A phenylalanine on the first helix of the carrier domain of Dictyostelium discoideum polyketide synthase 37 offered an aromatic ring for a binder to pack against. This domain was the target, and the binder was a 119-residue nanobody.

Target sequence: FDNDFYTKSIRGMLCDILELKDKDLNNTVSFSDYGLDSLLSSELSNTIQKNFSILIPSLTLVDNSTINSTVELIKNKL

Starting nanobody: QGQLVESGGGLVQPGGSLRLSCADAGSTFGIRQMAWYRQAPGKERELVARIISVGVRNYADFVKGRFTISRDNAKSTLYLQMNSLKPEDTAMYYCARLRARGYNPYDYWGQGTRVTVSA

Backbone model:
């Protein structure tokens, strides 16, 4: 199985929610720098929960989370 | 939980192709991780491929490049396109709704569709 699955999954969710293209994403940039606000972070949190059964609070996502930190958190809760 | 119904299995020669379908009568298809599993006679069930709601895919190493998982959320249908089939692909194939931990798919899969690959 591909080690990039969770990274690709979070990137895909961000592209869908923020209407961005994958090429515009950097794995180390905070979500708030891409315009993730409290409403959109609730949507991201819900999408992660529905796909992976892992609750990441929306406040955590808007407060300095990155693709890398979110993937690490998901992998640690698996 | 909704019902999962697999179809599209059959007898095929080595090198052949099959397209498996999984109809999901449940209302949560478009928002869930879905997967294909297989079980050969006398073997444990093994994960073949998985796909999340936004279309990101993951494959077991043994099927990489030969199989393609896809989903049509409007039709609530999961697919597995199997190309370059080998005798070792002979198994019952099941679709499943997956949780993040990837455990106990017995609660969330259908009756299966048989794939036989023989010379």
């Amino acid at each position: 199985f591909d080690n990039d699955f969770y990274t690709k999954s979070i990137r895909g969710m961000l592209c869908d929610i923020l209407e961005l293209k994958d090429k515009d994403l950097n794995n180390t940039v905070s979500f708030s720098d891409y315009g993730l606000d409290s409403l959109l972070s609730s949507e991201l949190s819900n999408t992660i929960q529905k796909n992976f059964s892992i609750l990441i609070p929306s406040l955590t996502l808007v407060d300095n989370s990155t693709i890398n930190s979110t993937v690490e958190l998901i992998k640690n809760k698996l | 939980q909704g019902q999962l119904v697999e179809s599209g299995g059959g007898l095929v020669q080595p090198g052949g192709s099959l397209r498996l379908s999984c109809a999901d009568a449940g209302s949560t298809f478009g928002i869930r991780q879905m997967a294909w599993y297989r079980q050969a006679p006398g073997k444990e069930r093994e994960l073949v491929a998985r796909i999340i709601s936004v279309g990101v895919r993951n494959y077991a190493d043994f099927v990489k490049g030969r199989f393609t998982i896809s989903r049509d959320n409007a039709k609530s249908t999961l697919y597995l396109q199997m190309n370059s089939l080998k005798p070792e692909d002979t198994a019952m194939y099941y679709c499943a709704r997956l949780r993040a931990r990837g455990y106990n798919p017995y609660d969330y899969w259908g009756q299966g569709t048989r794939v036989t690959v023989s010379a």

Nothing was tested at the bench; all structures and effects on binding were computed predictions. Numbering runs sequentially along each chain, following no antibody scheme.

At the start, the binder's CDR2 loop covered that ring, Phe5. CDR1 met the target's Lys50 and Asn51, CDR3 reached its Phe52, and framework residues lay against its Phe1.

## Position 58

The first mutant had tryptophan in place of Asn58, which left the predicted stability of the complex about unchanged. This CDR2 asparagine had touched the target's Phe1 and Phe5. Tryptophan kept only Phe5, and framework residues Ala60 and Asp61 also lost their hold on Phe1. The larger ring brought no net benefit and was not kept.

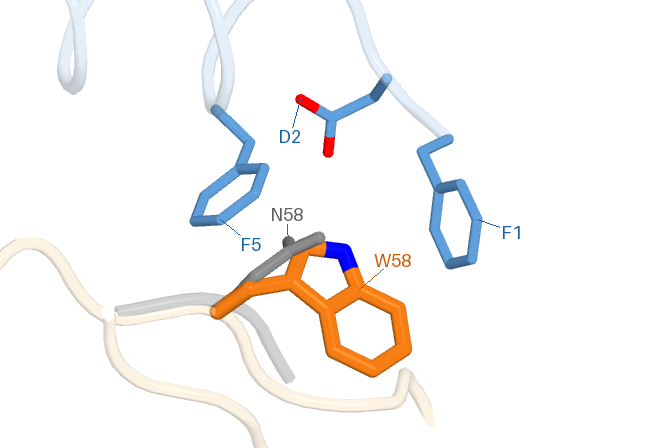
Tryptophan (orange) in place of Asn58 (gray), with target Phe1, Asp2 and Phe5 (blue). In every panel, a dashed line is a polar contact in that particular model; some don't hold up in repeat predictions, and the text doesn't count them.

## Position 52

Leucine in place of Ile52 was predicted to be strongly destabilizing. The CDR2 isoleucine had nestled among the target's Phe5, Ser9 and Phe52, whereas the mutant could not be placed reliably. Since the two side chains are isomers, the position of the branch probably mattered.

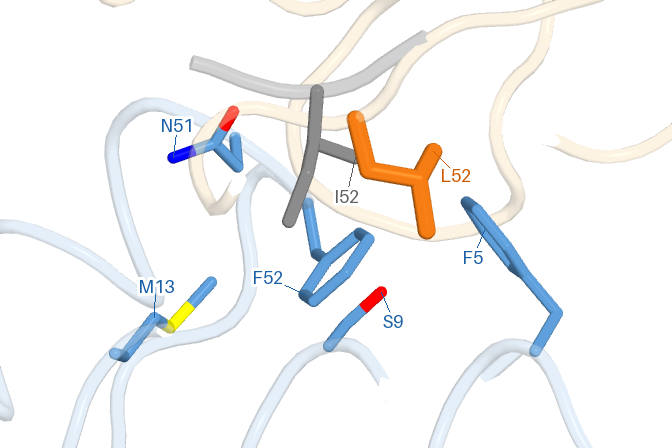
Leucine in place of Ile52, overlaid on the earlier pose, with target Phe5, Ser9 and Phe52.

## Position 56

With leucine in place of Val56, the nanobody was expected to bind far worse. This CDR2 valine had rested against Phe5, Lys8 and Ser9 on the target's helix. No dependable arrangement emerged for the mutant, perhaps because the longer side chain fitted that surface poorly.

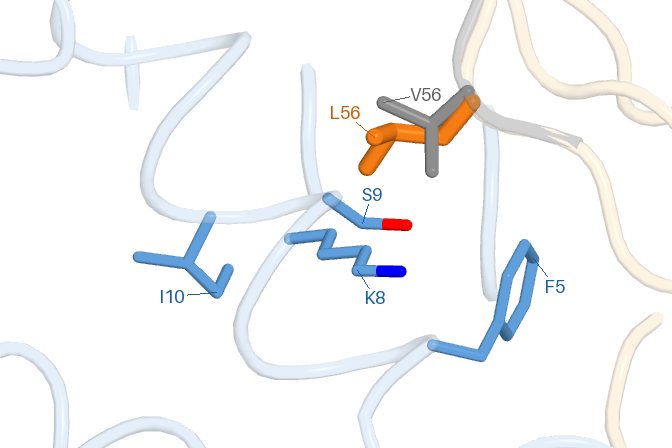
Leucine in place of Val56, overlaid on the earlier pose, with target Phe5, Lys8 and Ser9.

## Positions 52 and 54

Leucine in place of Ile52 and serine in place of Val54 put predicted affinity far below that of the working design, the best so far. Val54, in CDR2, had covered the target's Gly12 and Asp16. The mutant's placement was uncertain, and because the leucine alone had been so damaging, the serine's effect could not be read.

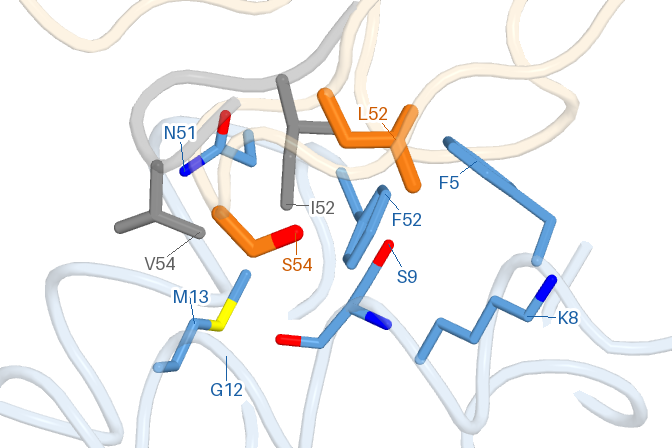
Leucine in place of Ile52 and serine in place of Val54, overlaid on the earlier pose, with target Phe5, Gly12 and Phe52.

## Positions 52 and 58

Glycine in place of Ile52, with aspartate in place of Asn58, greatly destabilized the modelled complex. No trustworthy binding geometry remained. Glycine removed the side chain that had bridged the target's Phe5 and Phe52, a plausible cause, although this mutant did not separate the edits.

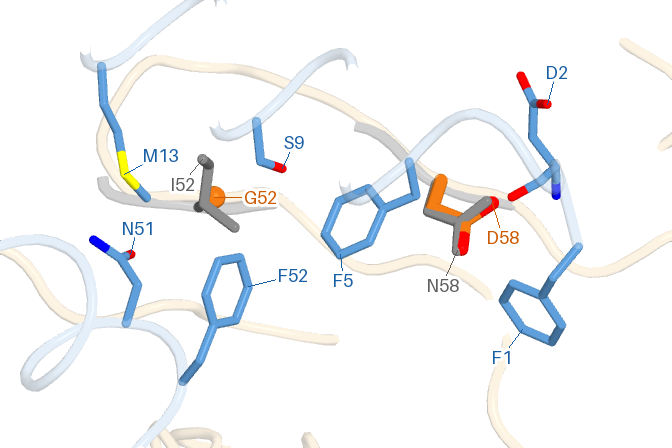
Glycine in place of Ile52 and aspartate in place of Asn58, overlaid on the earlier pose, with target Phe1, Phe5 and Phe52.

## Positions 58 and 59

For glutamate in place of Asn58 and phenylalanine in place of Tyr59, the computed verdict was severe destabilization. Asn58 had lain against the target's Phe1 and Phe5, while its neighbour Tyr59 only grazed Phe1 and Asp2. Without a reliable model of the complex, neither the longer, charged side chain nor the missing hydroxyl could be blamed.

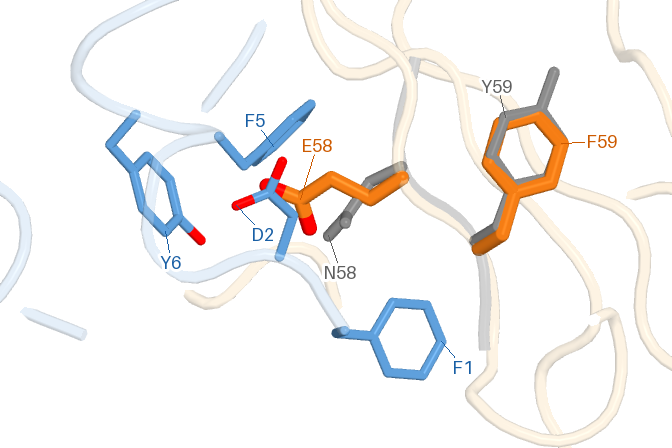
Glutamate in place of Asn58 and phenylalanine in place of Tyr59, overlaid on the earlier pose, with target Phe1, Asp2 and Phe5.

## Positions 33 and 52

Given leucine in place of Gln33 and glycine in place of Ile52, the nanobody was predicted to bind much more weakly. The edits removed both a CDR1 amide, hydrogen-bonded to the backbone of target Asn51, and the isoleucine's nonpolar packing. The mutant found no convincing orientation, and the starting sequence remained the working design.

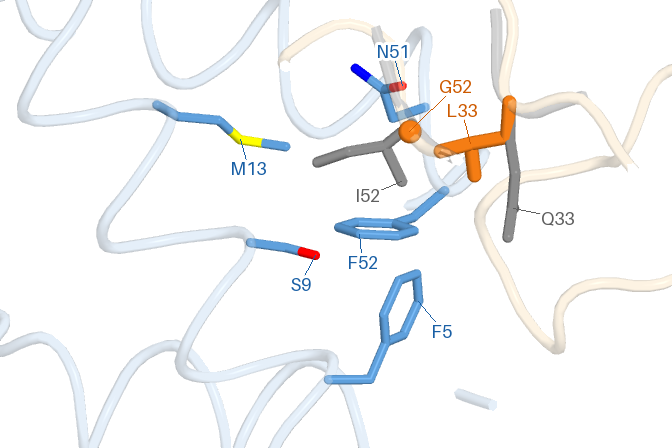
Leucine in place of Gln33 and glycine in place of Ile52, overlaid on the earlier pose, with target Phe5, Asn51 and Phe52.

## Positions 32 and 99

Glycine in place of Arg32 and glutamate in place of Arg99 raised predicted affinity far above that of the working design, and both were carried forward. Before and after, CDR1 position 32 only brushed the target's Lys50 and Asn51, and CDR3 position 99 its Ser53.

The contacts changed elsewhere. The binder's Ile52 gained packing against target Asn51, and Leu98 took over target Phe52 from Ala100, which also lost its backbone hydrogen bond there. Removing two bulky positive side chains may have let the loops settle differently, but neither edit was tested alone.

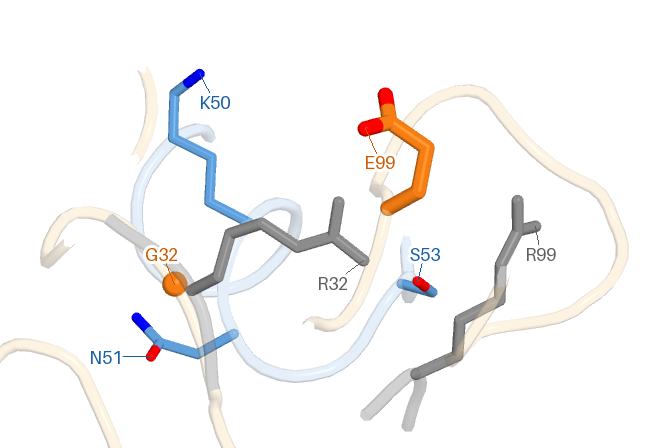
Glycine in place of Arg32 and glutamate in place of Arg99, with target Lys50, Asn51 and Ser53.

## Position 33

Leucine in place of Gln33 destabilized the predicted complex. Glutamine had packed against the target's Asn51 and hydrogen-bonded with it through both side chain and backbone. Leucine, similar in size but without the amide, hardly reached it, and the binder's Leu98 lost target Phe52. The position appeared to need polar chemistry.

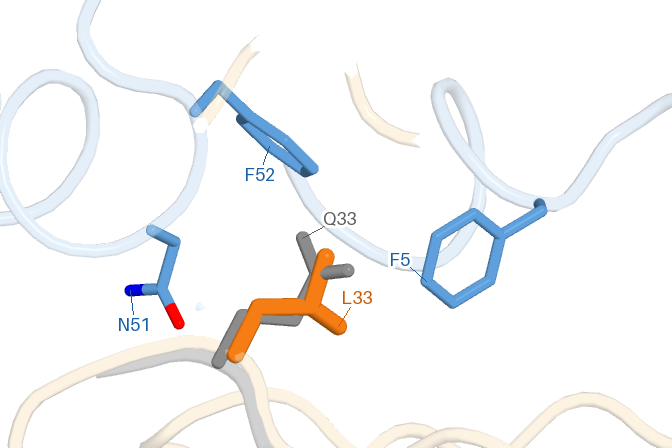
Leucine in place of Gln33, with target Phe5, Asn51 and Phe52.

## Positions 33 and 100

Serine in place of Gln33, with leucine in place of Ala100, was computed to be destabilizing. Serine, though polar, seemed too short to maintain the bonds to target Asn51, and Leu98 again left target Phe52. In CDR3, Leu100 gained packing and a backbone hydrogen bond with target Ser53, which alanine had only skimmed, while Asn58 bonded to the backbone of target Asp2. These gains evidently did not compensate.

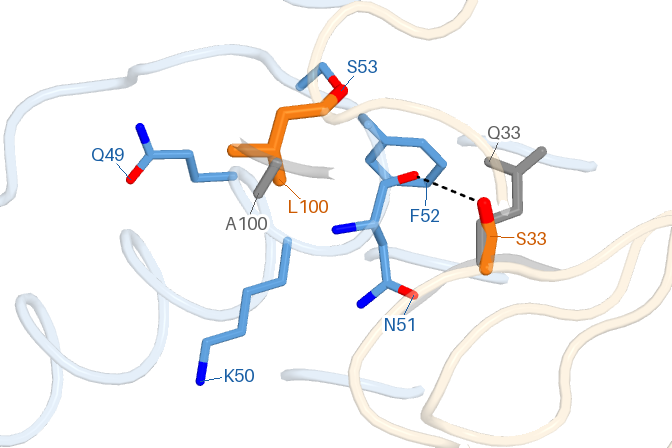
Serine in place of Gln33 and leucine in place of Ala100, with target Asn51, Phe52 and Ser53.

## Positions 52 and 56

With methionine in place of Ile52 and proline in place of Val56, far poorer binding was expected. Both original residues had pressed against the target's Phe5 and Ser9, and the mutant could not be positioned with confidence. Methionine's flexibility or proline's constraint on the backbone might each have disturbed CDR2.

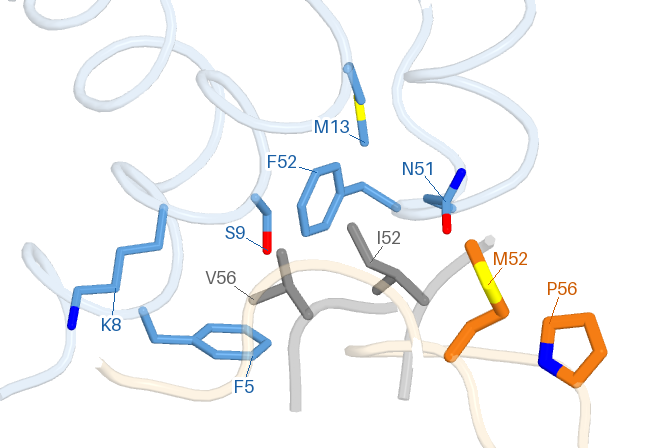
Methionine in place of Ile52 and proline in place of Val56, with target Phe5, Ser9 and Phe52.

## Position 58 again

Aspartate in place of Asn58 increased predicted affinity over the working design and was retained. Nearly identical to asparagine in shape, it preserved the contacts with target Phe1 and Phe5, while adding packing against Asp2 and a hydrogen bond to that residue's backbone. A carboxylate is a good acceptor for a backbone NH, which may explain why one acid suited a place beside another. The earlier loss alongside glycine at 52 thus probably came from the glycine.

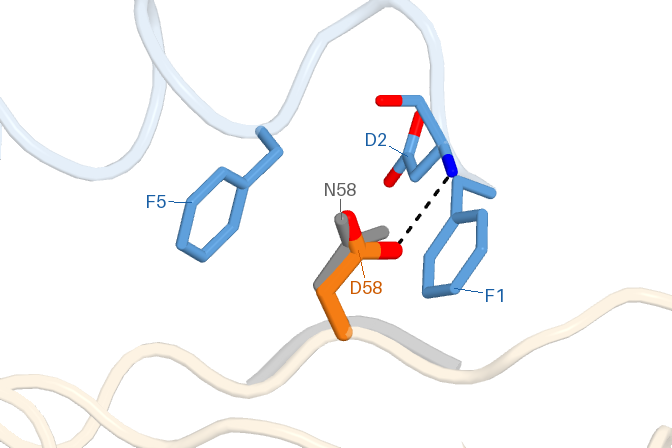
Aspartate in place of Asn58, with target Phe1, Asp2 and Phe5.

## Positions 57 and 107

Threonine in place of Arg57 and tyrosine in place of Asp107 stabilized the modelled complex, and both joined the working design. CDR2 position 57 stayed at the fringe of target Phe5, and CDR3 position 107 made no lasting contact, so their own contacts did not explain the gain. Elsewhere, the binder's Ala100 and Pro105 settled against target Ser53 as Glu99 lost its backbone hydrogen bond to it, suggesting an indirect effect.

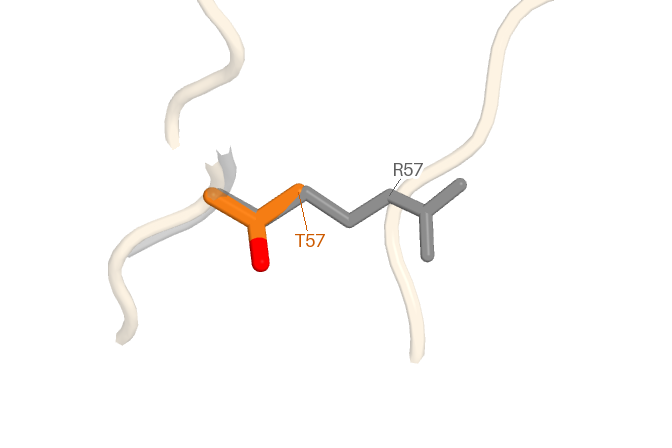
Threonine in place of Arg57, with no target residue near enough to be drawn.

## Positions 98 and 102

For aspartate in place of Leu98 and glutamate in place of Gly102, the predicted verdict was weaker binding. In CDR3, Leu98 had leaned on the target's Phe52, and the Gly102 backbone had hydrogen-bonded to its Ser53. Both interactions disappeared. A carboxylate is a poor substitute for hydrocarbon beside an aromatic ring, and glycine may have permitted a necessary bend, so either edit could have contributed.

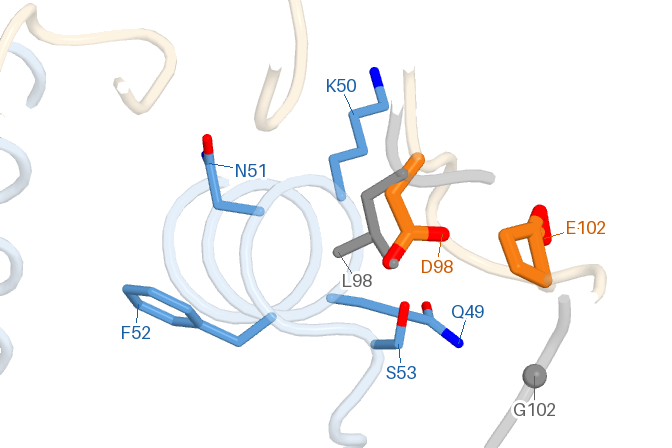
Aspartate in place of Leu98 and glutamate in place of Gly102, with target Lys50, Phe52 and Ser53.

## Position 54

With serine in place of Val54, the nanobody was predicted to bind far worse. Valine had fitted against the target's Gly12, Met13 and Asp16. Serine made only glancing contact, and the binder's Val56 lost target Ser9. A glycine leaves a shallow hollow on a helix, which valine's methyl groups probably filled better than a small hydroxyl could.

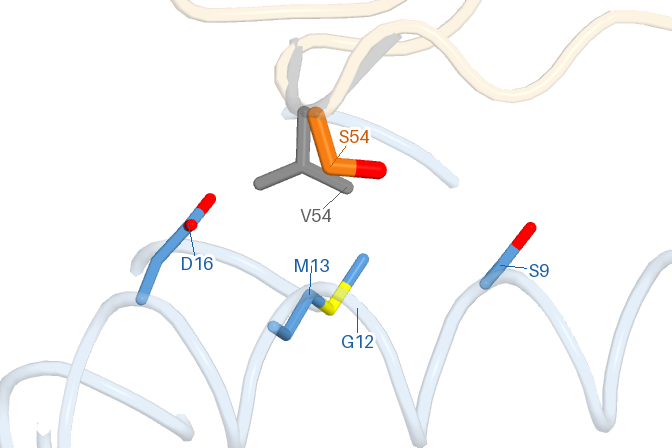
Serine in place of Val54, with target Gly12, Met13 and Asp16.

## Positions 56 and 103

Glutamine in place of Val56 and histidine in place of Tyr103 sharply lowered predicted affinity relative to the working design. Glutamine still met the target's Phe5, Lys8 and Ser9, but Ile52 lost target Phe5 and Val54 lost target Asp16, although Arg50 gained a hydrogen bond to target Tyr6. In CDR3, histidine gave up tyrosine's faint contact with target Ser53. A longer residue at 56 may have displaced CDR2, consistent with the earlier leucine result, though the edits were not separated.

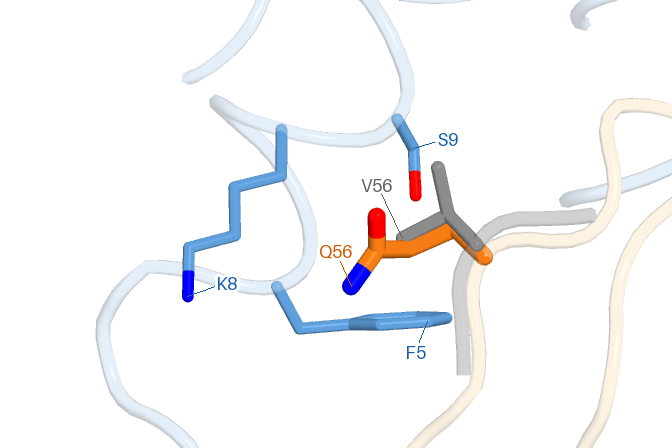
Glutamine in place of Val56, with target Phe5, Lys8 and Ser9.

## What the predictions favored

The best design carried Gly32, Thr57, Asp58, Glu99 and Tyr107, and was predicted to bind far better than the start, with a confidently modelled interface.

Final nanobody: QGQLVESGGGLVQPGGSLRLSCADAGSTFGIGQMAWYRQAPGKERELVARIISVGVTDYADFVKGRFTISRDNAKSTLYLQMNSLKPEDTAMYYCARLEARGYNPYYYWGQGTRVTVSA

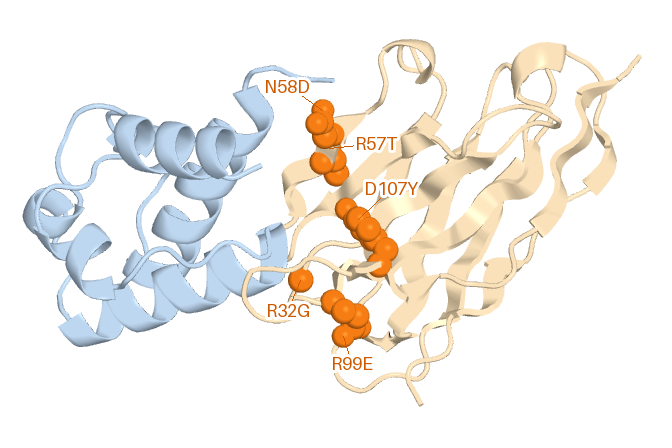
The final complex, with the target pale blue, the binder pale orange and side chains differing from the start as orange spheres.

The predictions favored compact, beta-branched, nonpolar side chains in CDR2: Ile52 between the target's Phe5 and Phe52, Val54 over its Gly12, and Val56 beside its Lys8 and Ser9. Around this core, they preferred Gln33 for hydrogen bonding to target Asn51, Asp58 for the backbone of target Asp2, and a CDR3 with nonpolar Leu98 at target Phe52 and Gly102 at target Ser53. Paired edits that included replacing peripheral arginines also helped. The predictions argued against reshaping position 52, shrinking 54 to a polar residue, lengthening 56, removing the amide at 33, or making 98 and 102 acidic together.